User: What is the target, and where does the binder sit on it?

Expert: The target is a CBS domain-containing protein from Ignisphaera. The site is a mostly helical surface with adjoining loops, mixing hydrophobic and charged side chains. Every structure and outcome here is a prediction, and none comes from a measurement.

User: The binder is a nanobody, and both chains are numbered sequentially, with no antibody scheme.

Target: MVLKMLKAFDVMVPNPIQVKASITVFEAIKTMEKYNIASLIVVDEGDVVLGVVTAKDLILRVFAKGLDPRNTRIVDIVSRPVTVVEPDTLLKDVINLMIGTGHGHIPVINKSGKAIGIVTIDDILKFVPELLELVEVKK

Starting nanobody: QLQLVESGGGLVQAGGSMRLSCAASGSSSTFLSGWHRQAPGKQRELVAAITRGGTVYDDSVKGRFTISRDNTKNTVYLQMNSLKVEDTAVYYCARLTLSYNGKIYWGQGTQVTVSS

The two are predicted to dock like this:
Amino acid sequence: MVLKMLKAFDVMVPNPIQVKASITVFEAIKTMEKYNIASLIVVDEGDVVLGVVTAKDLILRVFAKGLDPRNTRIVDIVSRPVTVVEPDTLLKDVINLMIGTGHGHIPVINKSGKAIGIVTIDDILKFVPELLELVEVKK
Amino acid sequence: QLQLVESGGGLVQAGGSMRLSCAASGSSSTFLSGWHRQAPGKQRELVAAITRGGTVYDDSVKGRFTISRDNTKNTVYLQMNSLKVEDTAVYYCARLTLSYNGKIYWGQGTQVTVSS
Repeated sequence: MVLKMLKAFDVMVPNPIQVKASITVFEAIKTMEKYNIASLIVVDEGDVVLGVVTAKDLILRVFAKGLDPRNTRIVDIVSRPVTVVEPDTLLKDVINLMIGTGHGHIPVINKSGKAIGIVTIDDILKFVPELLELVEVKK
Repeated sequence: QLQLVESGGGLVQAGGSMRLSCAASGSSSTFLSGWHRQAPGKQRELVAAITRGGTVYDDSVKGRFTISRDNTKNTVYLQMNSLKVEDTAVYYCARLTLSYNGKIYWGQGTQVTVSS
């Protein structure tokens, strides 16, 4: 099957929702719910990717610690350094990177470090029957 | 305002089971719900949390505790099985809301005591 030839570009969600580092956790939560998304790309003032914040990050770094979402900046809870890939990265290598890092939301960046897409484990699961035949899955 | 009321705590023998309930009033938009606990002399810690996208459990309770919710009753549950003496704590339910206030709301706490 053609899945072995797929690249990050082929499976990414283009033009992903991005937020500036200075917004609060509360503003980030509202954005995630408005767009029905499980992660946000956090960028600096030049739109260079600084990291990703997921719903799991919010549970572990805000809710677990009892921090006030209105008084916590998103940049303070971002996972850094961010794991990223290029558009030409093979899907197999993206999956292996997800397994190796434990990160299920990986920005696809251009040469300037700006996000052009995002690959998520949920999007990859749309190909589950074919994926189990084509990739090495570690436990 | 949002008010959270825990119930279901009490005394249980080790190996036993107990279900905690957290009923909410006044909430219309919740981003996540969960349970924390505070043992004597310890800091409050996350036990379990649930969002639309999944659940998170502290490693010490995985496989033994299950968080669930009933949106029609606006209630969150913590099913606790195979209880250990180490699980003895005051259990607090909490919610992070999408409403104007945007803060984490806490219940009053319910005591769970596990005897050997």

How does the first candidate, A94M in CDR3, fare?

Expert: A94M is predicted to be very harmful. The binder's Ala94 rests against the target's Phe63, and with methionine there is no reliable model of the complex. The longer side chain probably lacks room. The start remains the incumbent, the best design so far.

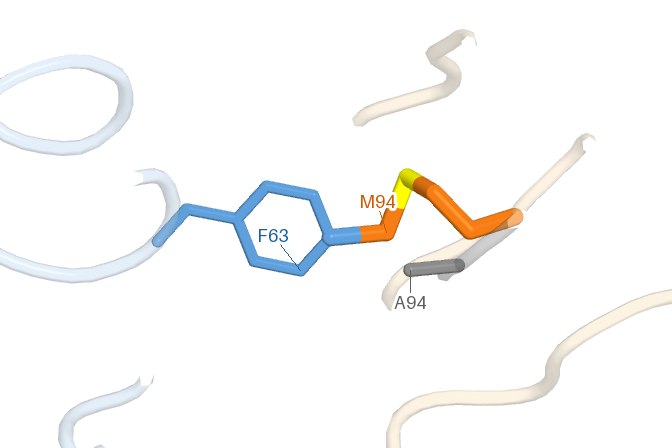
A94M beside target Phe63, with the old side chain gray, the new one orange and the target blue. Only one of the repeated predictions is pictured each time, with dashes for its possible hydrogen bonds; only those that persist from model to model count as bonds in the text.

User: What about F31Y in CDR1?

Expert: This candidate is more likely to bind, by the model, and becomes the incumbent. Tyrosine lies against the target's Ile29, Glu33 and Leu58, just as phenylalanine does. The contacts don't explain the gain, though a hydroxyl may suit this partly polar patch.

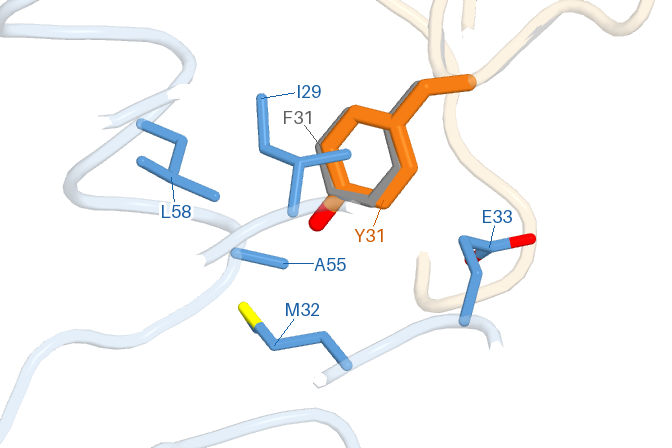
F31Y among target Ile29, Met32, Glu33, Ala55 and Leu58.

User: And Y31I at the same position?

Expert: The swap is predicted to be strongly harmful, so Tyr31 stays. The ring's packing on the target's Ile29, Glu33 and Leu58 gives way to an uncertain placement of the whole nanobody. Isoleucine is hydrophobic too, but perhaps too short to span those residues.

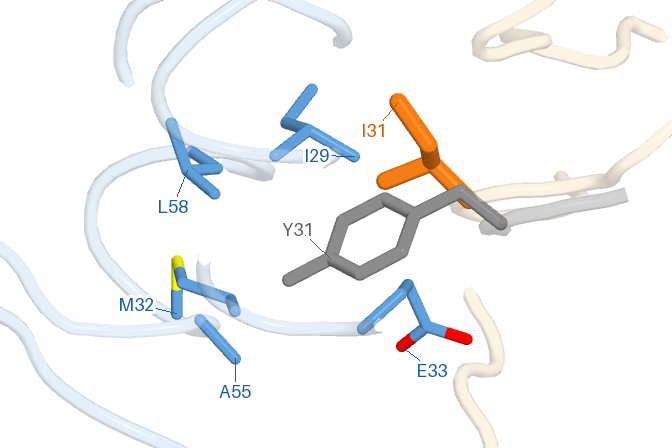
Y31I laid onto the earlier pose, with target Ile29, Glu33 and Leu58.

User: What does N101W do in CDR3?

Expert: It leaves the nanobody far less likely to bind, by the model, and is dropped. In the incumbent, Asn101 leans on the target's Arg70; with tryptophan, no convincing complex forms. An indole can stack on arginine, but this loop may not accommodate its bulk.

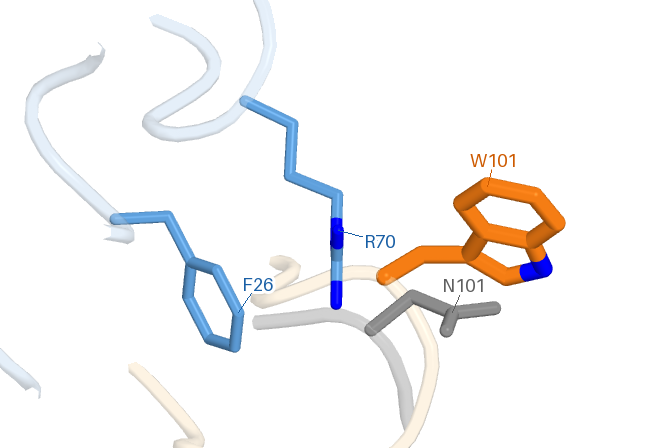
N101W near target Phe26 and Arg70.

User: How about R52S in CDR2?

Expert: R52S is predicted to be very harmful, and the incumbent stands. The binder's Arg52 forms a salt bridge with the target's Glu33, while the serine candidate has no dependable pose. Serine lacks both the charge and the length, and this swap alone cannot show whether either is the cause.

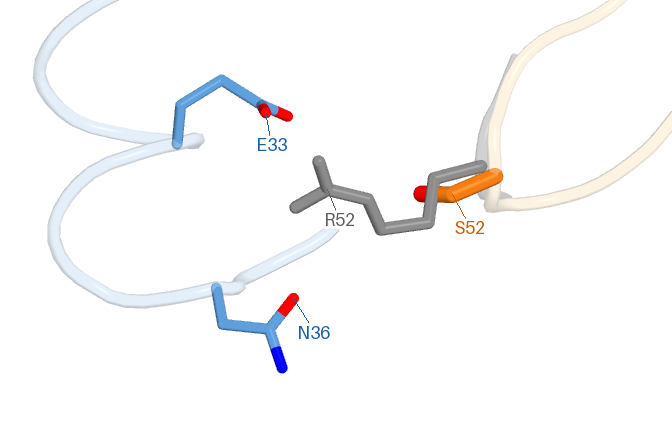
R52S laid onto the earlier pose, with target Glu33 and Asn36.

User: What happens with L98Y in CDR3?

Expert: Predicted to be helpful, L98Y joins F31Y in the incumbent. Like leucine, tyrosine covers the target's Ile29 and Glu33, and its polar-tipped ring may fit that mixed surface better. Elsewhere, binder Ile104 loses contact with target Pro69, but binder Leu32 picks up target Ile59, and the backbone of binder Tyr100 gains a hydrogen bond to target Arg70.

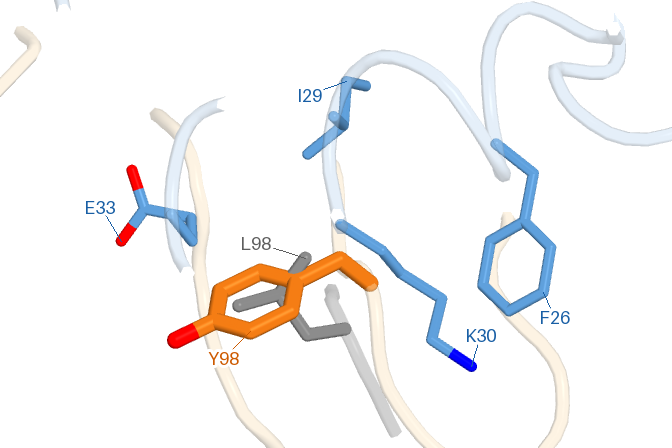
L98Y with target Phe26, Ile29, Lys30 and Glu33.

User: And G34Y in CDR1?

Expert: By the model, this candidate is much less likely to bind, so glycine stays. The binder's Gly34 only grazes the target's Phe63, and with tyrosine the nanobody cannot be placed with confidence. There is probably too little space for a ring.

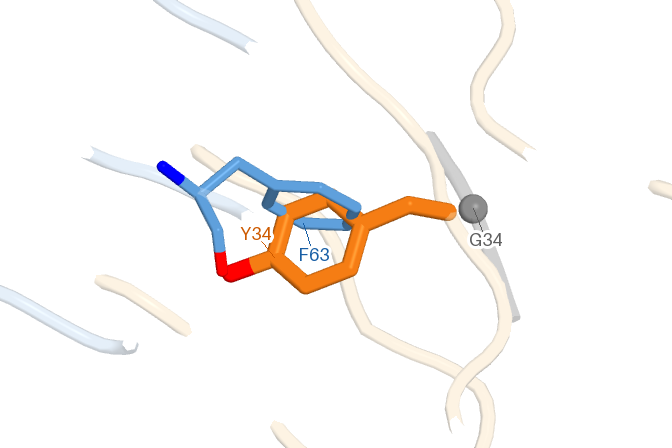
G34Y laid onto the earlier pose, beside target Phe63.

User: Back at binder position 31, what does Y31V give?

Expert: Valine is predicted to be very harmful and is not kept. Where Tyr31 spans the target's Ile29, Glu33 and Leu58, valine yields no trustworthy complex. Together with Y31I, this suggests that the position needs an aromatic ring's reach and flat face.

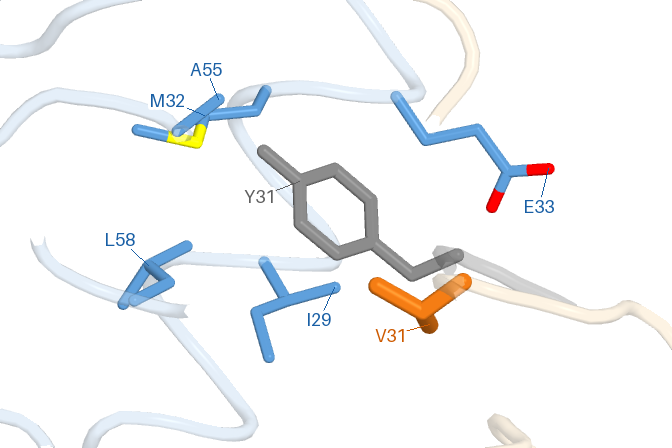
Y31V among target Ile29, Met32, Glu33, Ala55 and Leu58.

User: How does L96A in CDR3 compare?

Expert: It is far less likely to bind than the incumbent, by the model, so Leu96 remains. Leucine bridges the target's Ile29 and Pro69, whereas the alanine candidate has no settled pose. A lone methyl group presumably leaves a gap between that helix and loop.

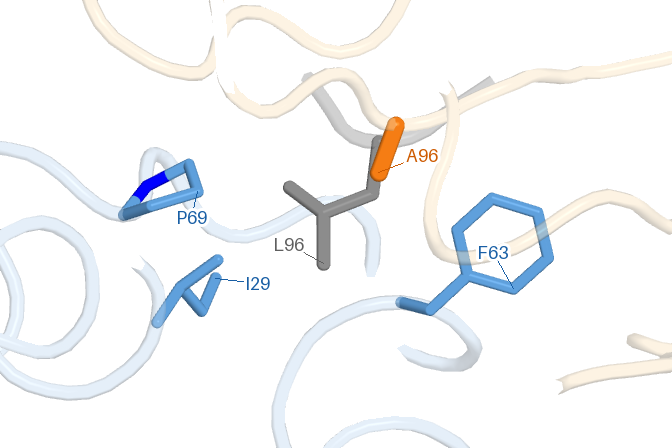
L96A with target Ile29, Phe63 and Pro69.

User: What about A49S in CDR2?

Expert: This swap is predicted to be severely harmful and is discarded. The binder's Ala49 nestles against the target's Ile59 and Phe63, and serine leaves the docking uncertain. The added hydroxyl probably has to shed water among hydrophobic groups that offer no hydrogen bond in return.

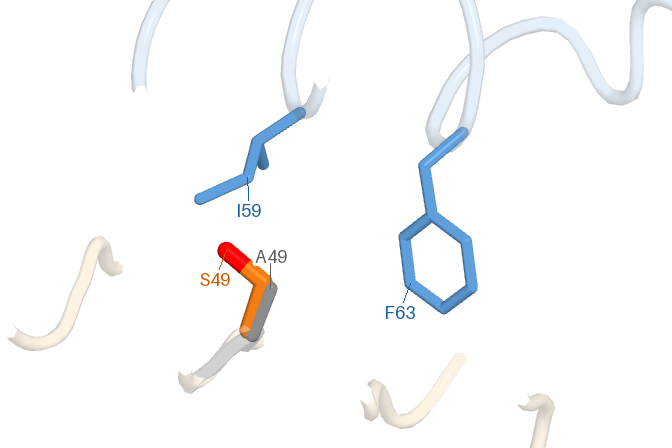
A49S laid onto the earlier pose, with target Ile59 and Phe63.

User: And L32I in CDR1?

Expert: L32I is predicted to be helpful and enters the incumbent. Isoleucine keeps leucine's contacts with the target's Ile59 and Phe63 and adds Leu58, although binder Tyr100 loses its backbone hydrogen bond to target Arg70. The two side chains are the same size, so branching nearer the backbone seems to fit this hydrophobic patch better.

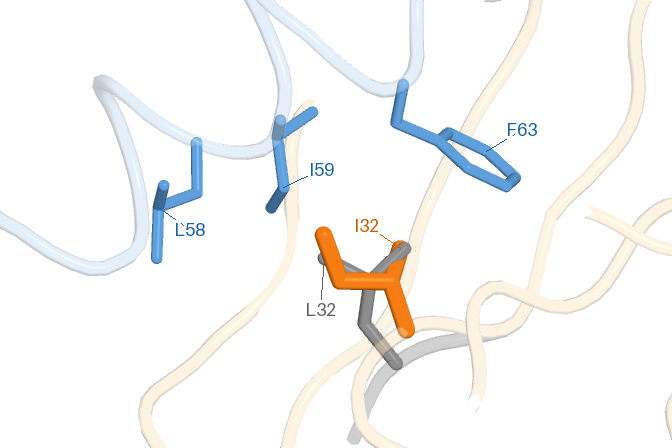
L32I against target Leu58, Ile59 and Phe63.

User: What does K103R in CDR3 change?

Expert: It is predicted to be harmless but no real gain, so the incumbent keeps Lys103. Lysine brushes the target's Pro69 and Arg70, and arginine just as lightly meets Asp68 and Pro69, which may be why the choice matters little. The backbone bond from binder Tyr100 to target Arg70 returns without evident benefit.

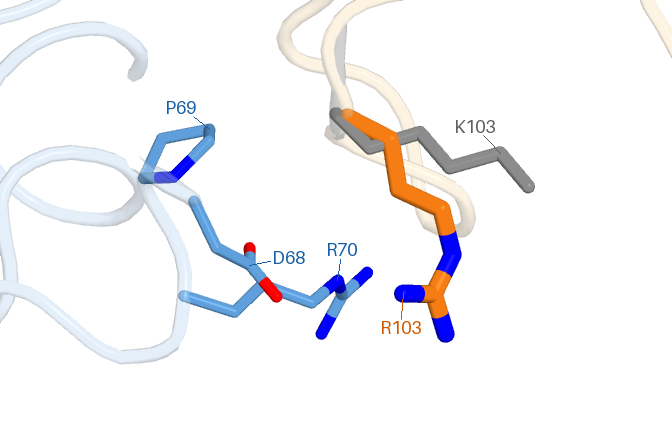
K103R near target Asp68, Pro69 and Arg70.

User: How does R52E fare?

Expert: The candidate is about as likely to bind as the incumbent, by the model, and Arg52 stays. Arginine has a salt bridge to the target's Glu33 and a hydrogen bond to its Asn36. Glutamate makes no lasting contact, and binder Tyr98 also loses touch with target Lys30. The salt bridge therefore looks dispensable, at least in this incumbent, and the contacts don't explain why serine fares so much worse.

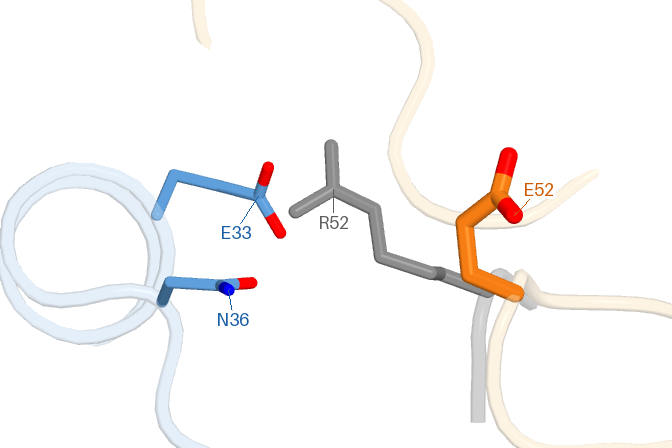
R52E with target Glu33 and Asn36.

User: What about G102R in CDR3?

Expert: G102R is predicted to be highly harmful, so glycine is retained. The backbone of binder Gly102 hydrogen-bonds to the target's Arg70, and the arginine candidate gives no credible complex. The loop may need glycine's flexibility, or the new positive charge may be repelled by Arg70.

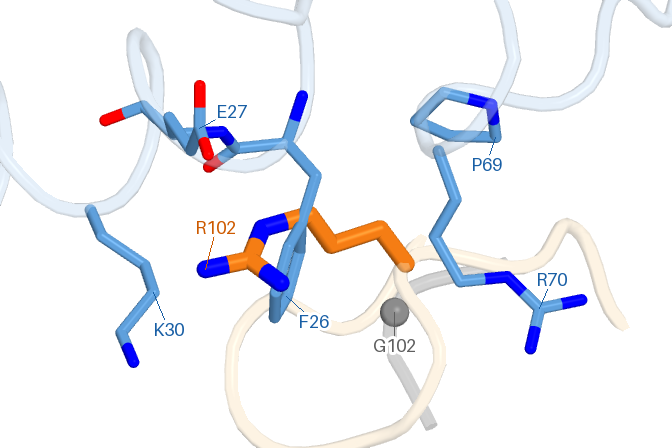
G102R laid onto the earlier pose, with target Phe26, Glu27, Lys30, Pro69 and Arg70.

User: And Y98N?

Expert: With asparagine the nanobody is less likely to bind, by the model, so Tyr98 remains. The ring lies across the target's Ile29, Lys30 and Glu33, while asparagine only hydrogen-bonds to Glu33. That bond apparently cannot make up for the lost packing.

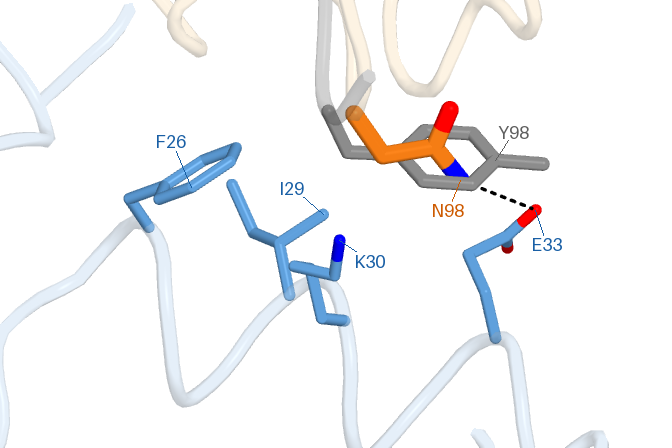
Y98N with target Phe26, Ile29, Lys30 and Glu33.

User: What does G53V do in CDR2?

Expert: The swap is predicted to be helpful and is carried into the incumbent. The binder's Gly53 has no consistent partner, but valine reaches the target's Ala38, and neighbouring binder Arg52 now also packs against target Glu33. A small hydrophobic side chain plausibly extends the interface and may steady the loop.

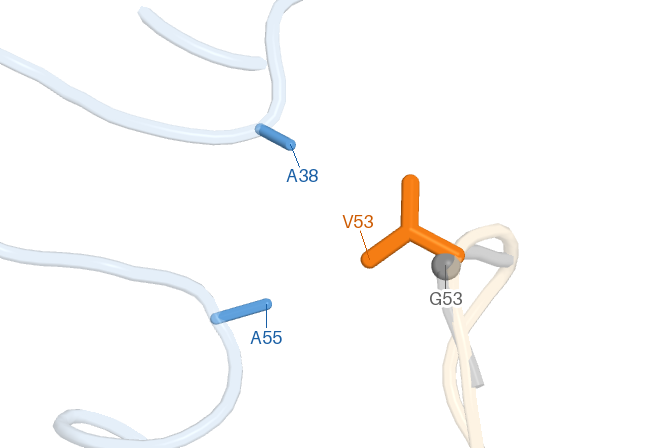
G53V near target Ala38 and Ala55.

User: Which candidate ranks best overall?

Expert: The one carrying F31Y, L32I, G53V and L98Y. By the model, it is far more likely to bind than the start, and its interface is predicted with confidence.

Final nanobody: QLQLVESGGGLVQAGGSMRLSCAASGSSSTYISGWHRQAPGKQRELVAAITRVGTVYDDSVKGRFTISRDNTKNTVYLQMNSLKVEDTAVYYCARLTYSYNGKIYWGQGTQVTVSS

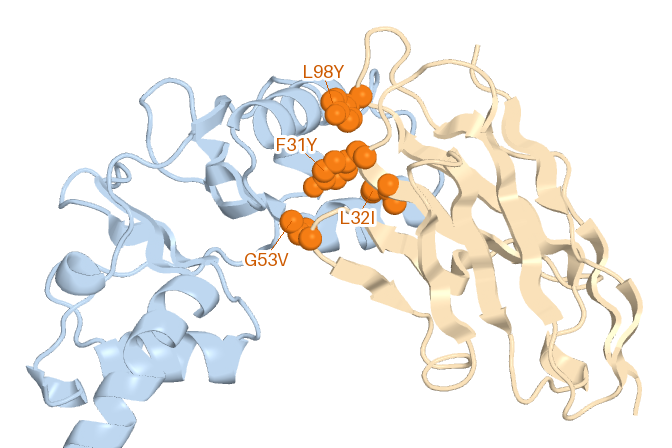
The whole final complex, with the target pale blue, the binder pale orange and the side chains that differ from the start as orange spheres.

User: So what does this target want from a binder?

Expert: The predictions favor close hydrophobic packing around the target's Leu58, Ile59 and Phe63, with isoleucine at binder position 32 and small residues at Gly34, Ala49 and Ala94. The binder's Leu46, Thr51, Val56 and Ile104 also line this patch, and its His36 hydrogen-bonds to the target backbone, though no swap tests these.

Over the target's Ile29 and Glu33, they favor tyrosines at binder positions 31 and 98, with binder Leu96 reaching from target Ile29 to Phe63 and Pro69. At the target's loops, they favor binder Val53 against Ala38, and binder Asn101 and Gly102 by Arg70. Binder position 52 accepts arginine or glutamate, and 103 lysine or arginine.

In the binder, the predictions argue against bulk at 34, 94, 101 and 102, serine at 49 or 52, and smaller side chains such as isoleucine or valine at 31, alanine at 96 and asparagine at 98.